The target was an Azospirillum beta-lactamase hydrolase-like protein with a phosphatase-like domain, possibly represented here by just one domain: MPTLSQIADGVYAAGQLHDEDLAELARQGVKVIVNNRPDGEEPGQPTAGHAAEVAAKHGMAYHYIPVGREGPTEQAVDQMAAVLKDAQGPLVAHCRSGARSTNIYQMARARLAGAR

The starting binder was a 126-residue nanobody: QVQLVESGGGLVQAGDSLRLSCAASGRTSGLYVFAWFRQAPGKEREFVAAINWSDGSTYYADSVRGRFTISKDNAKNTVNLRMNSLKSEDTAIYYCAADDLEDTSRIGRVWYYDYWGQGTQVTVSS

This is the structural model for those sequences.
Amino acid sequence: MPTLSQIADGVYAAGQLHDEDLAELARQGVKVIVNNRPDGEEPGQPTAGHAAEVAAKHGMAYHYIPVGREGPTEQAVDQMAAVLKDAQGPLVAHCRSGARSTNIYQMARARLAGAR
Amino acid sequence: QVQLVESGGGLVQAGDSLRLSCAASGRTSGLYVFAWFRQAPGKEREFVAAINWSDGSTYYADSVRGRFTISKDNAKNTVNLRMNSLKSEDTAIYYCAADDLEDTSRIGRVWYYDYWGQGTQVTVSS
Repeated sequence: MPTLSQIADGVYAAGQLHDEDLAELARQGVKVIVNNRPDGEEPGQPTAGHAAEVAAKHGMAYHYIPVGREGPTEQAVDQMAAVLKDAQGPLVAHCRSGARSTNIYQMARARLAGAR
Repeated sequence: QVQLVESGGGLVQAGDSLRLSCAASGRTSGLYVFAWFRQAPGKEREFVAAINWSDGSTYYADSVRGRFTISKDNAKNTVNLRMNSLKSEDTAIYYCAADDLEDTSRIGRVWYYDYWGQGTQVTVSS
């Protein structure tokens, strides 16, 4: 289990998650997983498709919103904002280290603060 | 798994000097570049300086060129930022960042770096 960094009330950032981490987060009461890591960044990296199946098996919502080294698209920020608005419990966003997840979270929160 | 811890921040007067240090631990053997960024209140995080971990090449933002010096100590896994002739506009939280991606064209961009410290406050009083 990578370290969870609390970035807001009920919102956490983490590095790469694997099957056993997803199972543990579900047991801890996490309801939403956001994967901000593009598939194929390194050998052995779980695919978003596989992780989505594992998360569903454990009753967690799963969202694939990749953020590359160019930063997020406008669409990715909007998608992240929508997920945050609708989340019904603790949320974990992850990428390679958690840094990209933390940054897109902050952009999405700014979008929400400025929108109706 | 790379951990970065900054130190050396504090309150100083304009014209003073200060040295920041960043200690790296964990899986550091593949790191390509270290950088300092800073964030003033109400502003976005901005690039300050970077150093190539292998060949020692250095890069500076225009606002600090000639006043700040980035250096490294490979044996201690540390990166230092010597800040001379400090101005009030240098007041910020200073962040150490690192990454293993070999692409020097993007070293000034926040999204380039996956590893970050928690930051150290530098305050320059007039």

The site on the target combined loop residues V67 to P72, R96 and S97 with helical residues A99, R100, N103, I104 and M107. It offered both positive charge, from R69, R96 and R100, and nonpolar surface, around V67, P72 and M107. The nanobody met it with its third hypervariable loop, CDR3, where every substitution below lay. Residues are numbered sequentially along each chain, not by an antibody convention. All structures and binding outcomes here were computed, and none was measured.

The first step was Y115→L. The binder's Y115 had rested against the target's R96 and S97 and hydrogen-bonded to R96. The modelled interface deteriorated sharply, and the starting design was kept. The variant had no reliable placement on the target. Leucine has neither a hydroxyl nor a flat ring, and losing one or both probably accounted for the result.

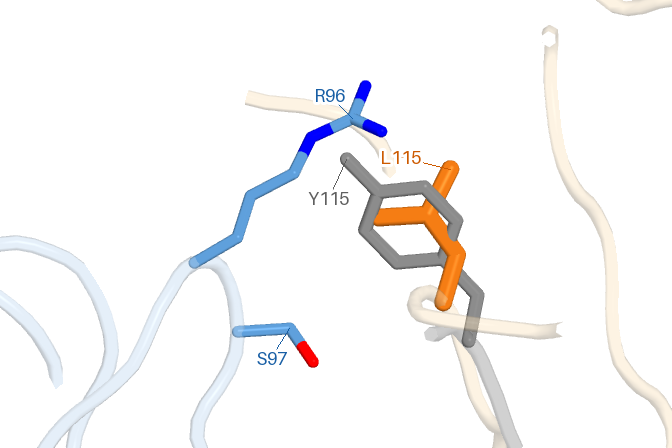
Y115→L beside the target's R96 and S97, with the old side chain gray, the new one orange and target residues blue. Dashes in these pictures mark polar contacts in a single prediction; some don't hold up in repeat predictions, and the text doesn't count them.

Next came Y112→Q/Y113→V. The binder's Y112 had made a backbone hydrogen bond to the target's R69, while Y113 only brushed the target's A99. Compared with the start, the modelled interface deteriorated badly, and the pair was dropped. No dependable binding arrangement emerged. Removing neighbouring rings may have unsettled the loop, though the two effects could not be separated.

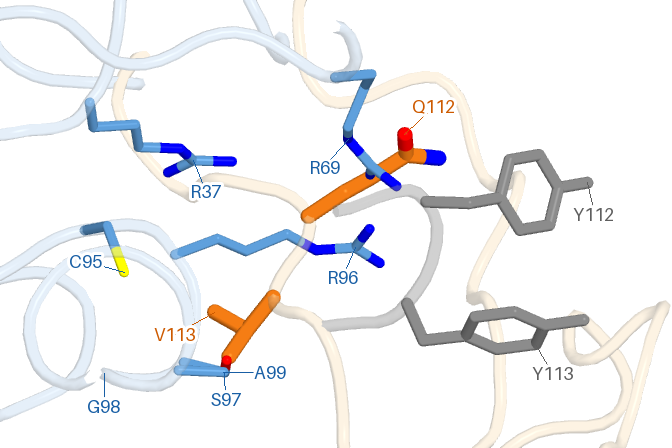
Y112→Q/Y113→V laid onto the earlier pose, near the target's R69, R96, S97 and A99.

Step three was W111→F/Y115→W. The binder's W111 had lain across the target's V67, E70, G71, P72, R100, N103 and M107, and Y115 still met R96 and S97. The modelled interface improved, making this the best design so far. F111 retained V67, G71, P72, N103 and M107, while W115 packed on S97 without the hydrogen bond to R96. That bond was evidently dispensable, which suggested that the earlier leucine had lacked a suitable ring. Neither substitution could be credited alone.

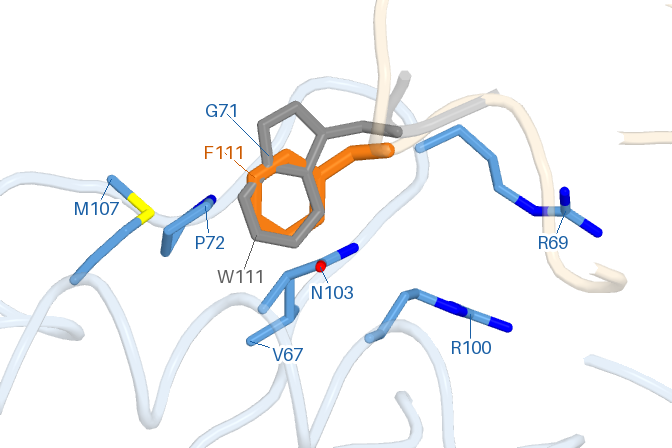
W111→F among the target's V67, G71, P72, N103 and M107.

D114→W followed. In the binder, D114 had formed salt bridges with the target's R69, R96 and R100, packed on R96 and made a backbone hydrogen bond to S97. A large deterioration of the modelled interface ruled the change out. The nanobody could no longer be placed with confidence, probably because a bulky, neutral ring had replaced a small carboxylate well suited to the clustered arginines.

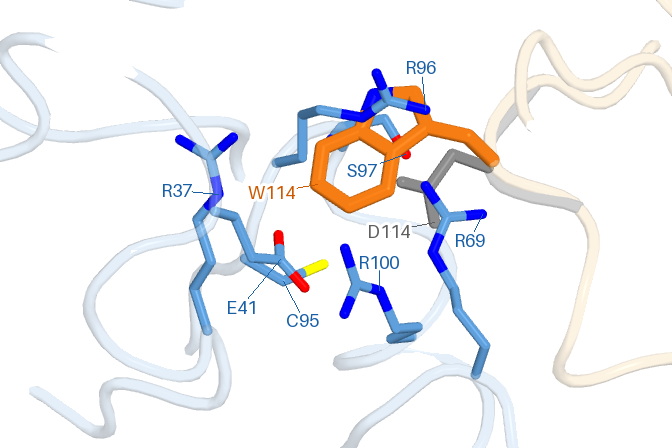
D114→W laid onto the earlier pose, among the target's R69, R96, S97 and R100.

The fifth step was R106→Y/Y112→A. The binder's R106, originally salt-bridged to the target's E70, by now only grazed R69 and E70, and Y112 had its backbone bond to R69. The modelled interface improved, and both substitutions joined the best design so far. Y106 packed on R69 and E70, and A112 kept the backbone bond, although D114 lost its salt bridge to R69. A neutral ring may have lain more comfortably along the target's arginine than another positive charge, but alanine could also have contributed.

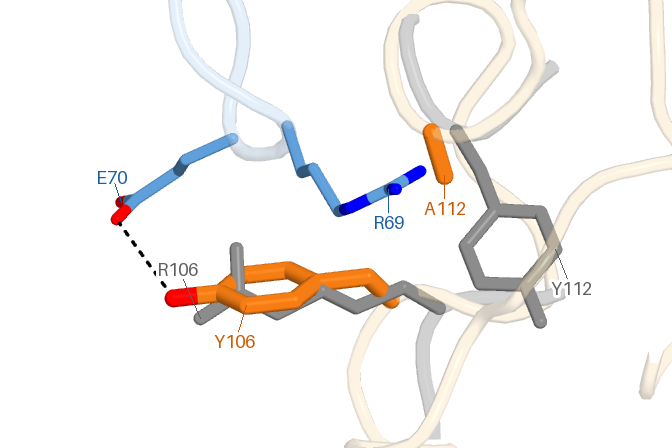
R106→Y/Y112→A beside the target's R69 and E70.

Y106→R/V110→Y altered the binder tyrosine that packed on the target's R69 and E70, along with a valine that scarcely reached N103. The modelled interface deteriorated markedly, so neither was retained. R106 and Y110 made only glancing contact, the nanobody shifted, and its F111 came away from the target's V67 and R100. Lost packing at 106, added bulk at 110, or both could have displaced the loop.

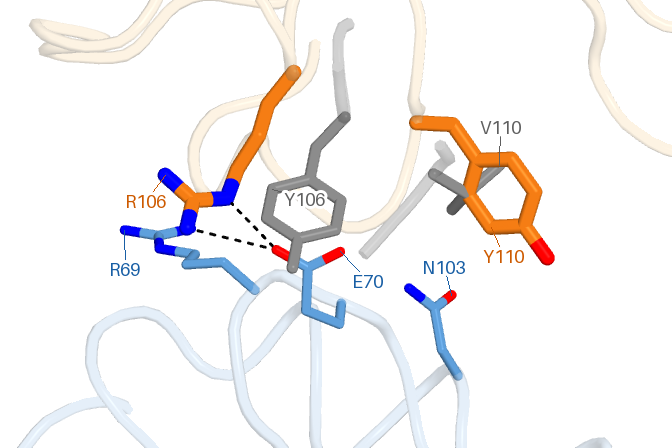
Y106→R/V110→Y near the target's R69, E70 and N103.

Step seven was D100→Y/Y113→H. The binder's D100 then lay at the fringe of the target's R69, and Y113 lightly touched R69 and A99. Here the modelled interface deteriorated greatly, leaving the step-five design in place. The variant's position was uncertain. Removing an acid near a basic patch might have hurt, but such faint contacts explained little.

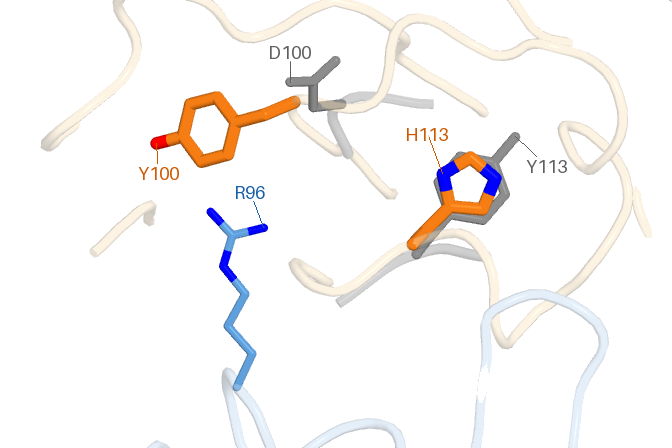
D100→Y/Y113→H with the target's R96.

Y106→A/D114→E came next. The binder's Y106 had packed on the target's R69 and E70. D114 had paired with R96 and R100 and bonded through the backbone to S97, while lying near the like-charged E41. The modelled interface deteriorated severely, and the variant, which had no settled pose, was discarded. Glutamate preserved the charge but its extra length may have fitted poorly, and alanine's loss of packing was an equally plausible cause.

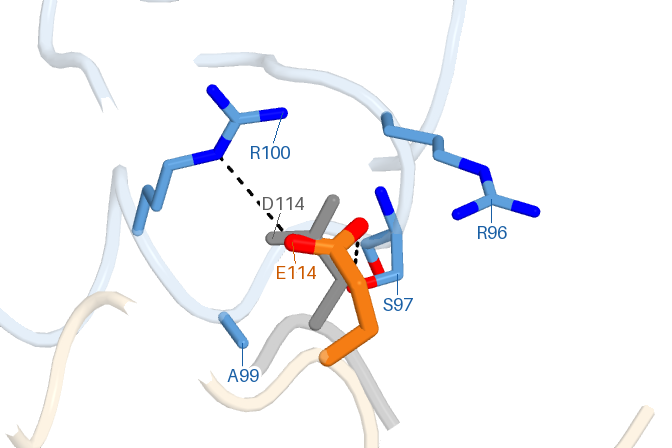
D114→E beside the target's R96, S97, A99 and R100.

The ninth step, Y113→Q, changed only the binder tyrosine that skimmed the target's R69 and A99. It was rejected after a steep deterioration in the modelled interface, with no trustworthy pose remaining. Contacts with the target did not explain so large an effect. The tyrosine may instead have supported the shape of CDR3.

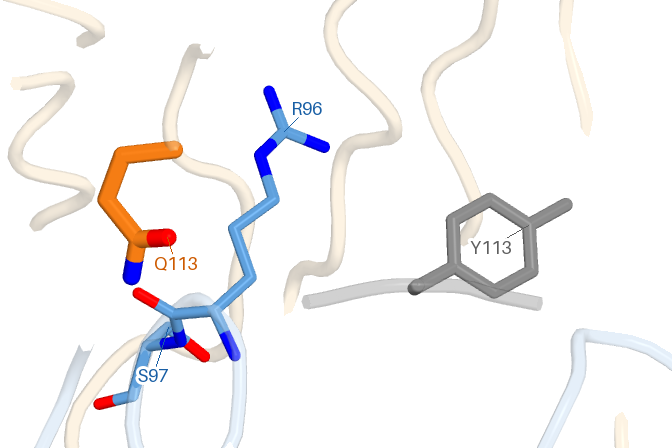
Y113→Q laid onto the earlier pose, near the target's R96 and S97.

F111→L replaced the binder ring that covered the target's V67, G71, P72, R100, N103 and M107. The modelled interface deteriorated heavily, and phenylalanine stayed. No clear docking position was found. Leucine is also hydrophobic, so the patch seemed to require a broad, flat side chain as well as a nonpolar one.

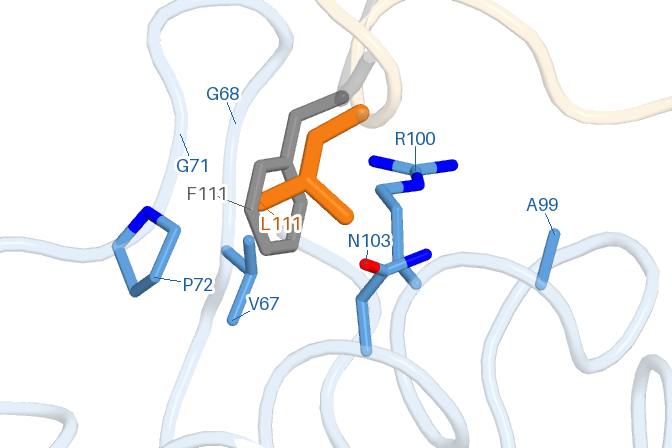
F111→L among the target's V67, G71, P72, R100 and N103.

F111→Y added a hydroxyl to that same ring. Again the modelled interface deteriorated by a wide margin, and the change was set aside. Y111 still packed on the target's G71, P72 and N103, but no longer on V67, R100 or M107. Since the larger tryptophan had been accommodated, size alone was an unlikely cause. A hydroxyl at the ring's tip probably suited the nonpolar surface poorly.

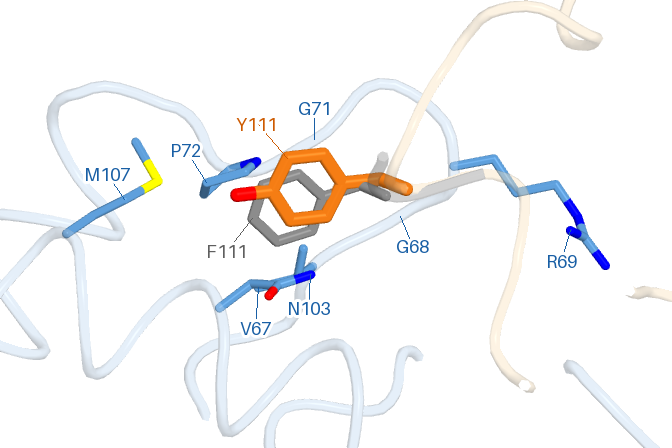
F111→Y near the target's V67, G71, P72, N103 and M107.

Step twelve was V110→T/A112→D. The binder's V110 had made marginal contact with the target's N103, and A112 held the backbone bond to R69. The modelled interface deteriorated drastically, and both were abandoned. The complex lacked a convincing arrangement. Both replacements added polarity beside F111, which may have disturbed its seating despite the possible attraction between aspartate and R69.

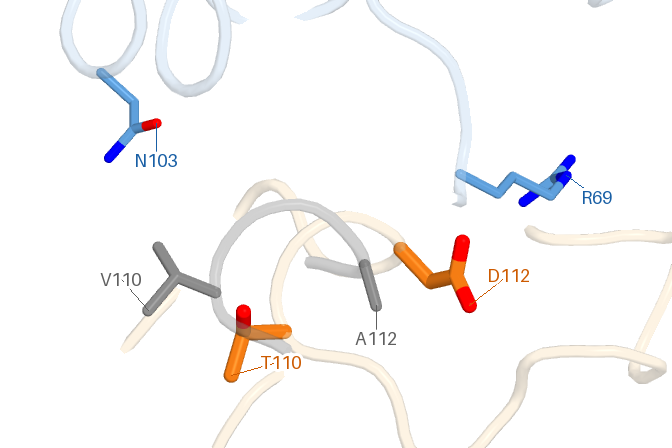
V110→T/A112→D beside the target's R69 and N103.

A112→E/D114→L altered the binder residue bonded to the target's R69 and the aspartate that engaged R96, S97 and R100. The best design so far was unchanged, because the modelled interface deteriorated sharply and the pose became unreliable. Leucine could form no salt bridges, and an acid two positions away apparently did not compensate, or did harm of its own.

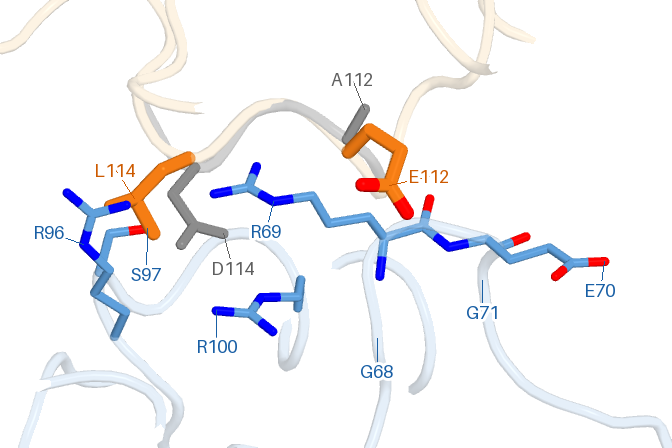
A112→E/D114→L laid onto the earlier pose, near the target's R69, R96, S97 and R100.

Then came F111→Q/W115→Q, at the binder rings resting on the target's nonpolar patch and on S97, respectively. A major deterioration of the modelled interface followed, and neither was carried forward. No firm placement survived. Flexible, polar glutamine was probably a poor stand-in for a ring, in keeping with the leucine results at both positions.

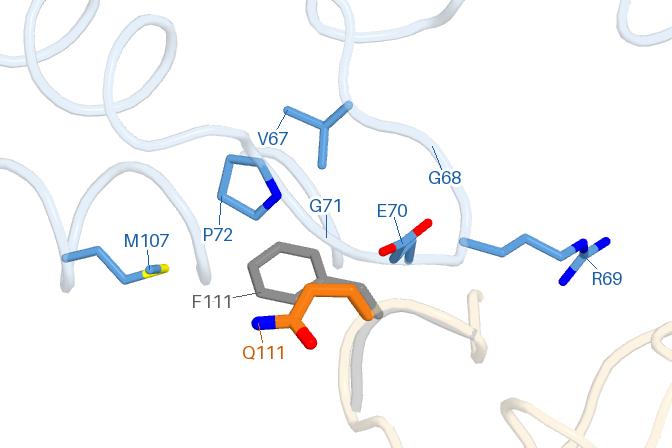
F111→Q laid onto the earlier pose, near the target's V67, G71, P72 and M107.

Step fifteen was D99→Q/Y113→F. The binder's D99 had formed salt bridges with the target's R69 and R96, while Y113 lay at the edge of R69 and A99. The modelled interface deteriorated badly, and this pair was dropped too. Its pose was unresolved. Neutralizing D99 offered a ready explanation, but the missing hydroxyl at 113 could also have mattered.

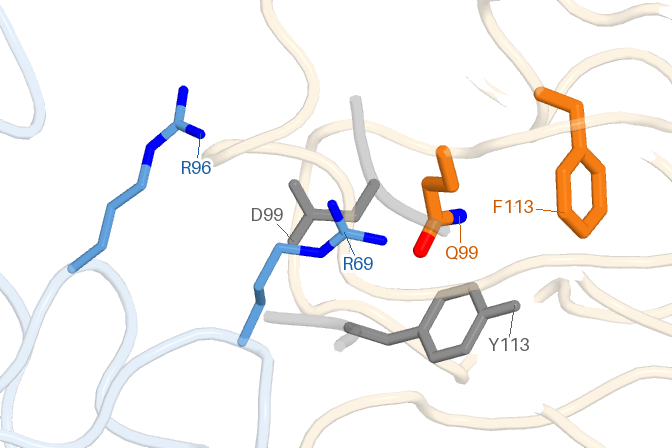
D99→Q/Y113→F beside the target's R69 and R96.

Y113→H was then made alone, at the same lightly touching binder tyrosine. The modelled interface deteriorated greatly, and tyrosine was kept. With no reliable pose here either, histidine was sufficient to produce a loss like that in step seven, leaving the effect of D100→Y unknown. A smaller, more polar ring apparently could not fill tyrosine's role.

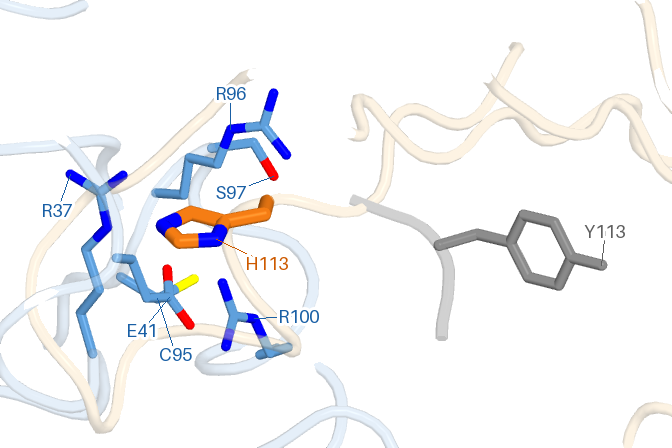
Y113→H laid onto the earlier pose, near the target's R96, S97 and R100.

F111→K/A112→E changed the binder's ring on the V67, P72 and M107 patch and its neighbour bonded to the target's R69. The modelled interface deteriorated severely, so the step-five design stood. The variant could not be positioned dependably. Lysine would have brought charge onto nonpolar surface and close to the target's arginines, though glutamate may have shared the blame.

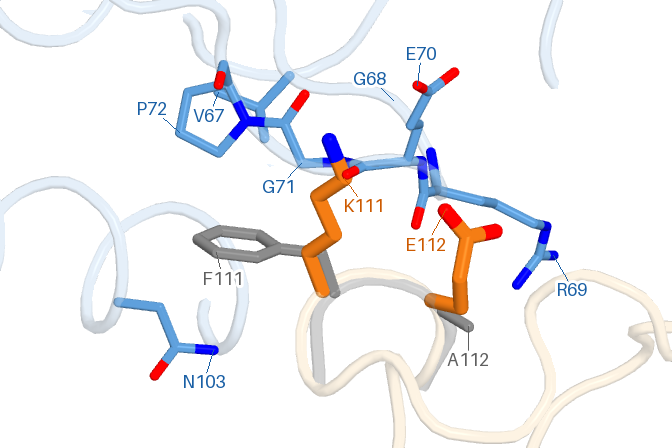
F111→K/A112→E laid onto the earlier pose, near the target's V67, R69, G71 and P72.

Step eighteen was R109→G. The binder's R109 had hydrogen-bonded to the backbone of the target's E70. The modelled interface improved, and glycine was adopted. G109 made no lasting contact with the target. Elsewhere, D114 regained its salt bridge with R69, while A112 lost its backbone bond to that residue. Removing a positive charge near a basic site, or giving the loop more freedom, may have favored this rearrangement.

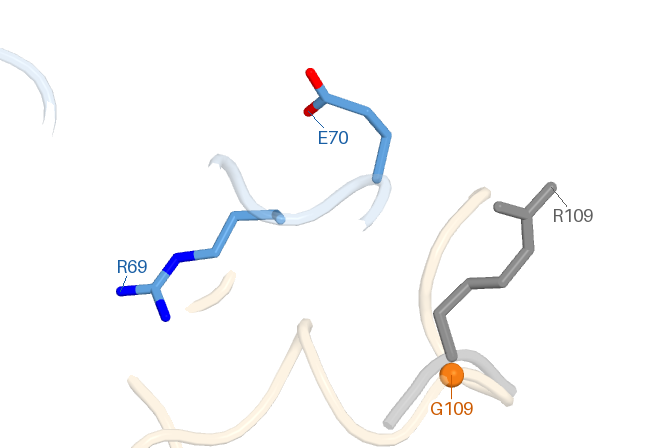
R109→G near the target's R69 and E70.

This was the best design overall. It carried R106→Y/R109→G/W111→F/Y112→A/Y115→W, and its confidently modelled interface was greatly improved over the start: QVQLVESGGGLVQAGDSLRLSCAASGRTSGLYVFAWFRQAPGKEREFVAAINWSDGSTYYADSVRGRFTISKDNAKNTVNLRMNSLKSEDTAIYYCAADDLEDTSYIGGVFAYDWWGQGTQVTVSS

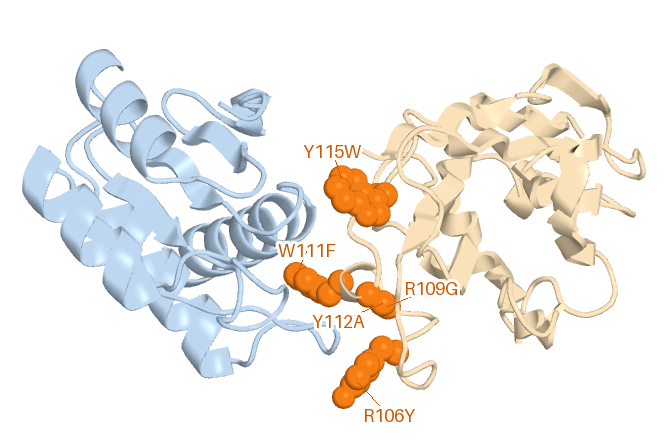
The whole final complex, with the target pale blue, the binder pale orange and side chains that differ from the start as orange spheres.

Against this target, the predictions favored acids facing the arginines and aromatic rings on the surfaces beside them. The binder's D99 and D100 paired with the target's R69 and R96, and D114 reached both of these as well as R100. Phenylalanine at 111 covered the patch around V67, P72 and M107, Y106 and L101 packed on R69, and W115 rested on S97. Outside CDR3, the binder's framework R45 hydrogen-bonded to the target's N103. The predictions also favored glycine over arginine at 109, accepted alanine at 112, and favored keeping tyrosine at 113 despite its scant contact.

They argued against leucine, a hydroxyl-tipped ring or polar side chains at 111, against losing the ring at 115, and against replacing the aspartate at 114. Neutralizing D99, changing V110 and placing acids at 112 also appeared only in unfavorable variants, but each was always paired with another substitution, so those cautions were less certain.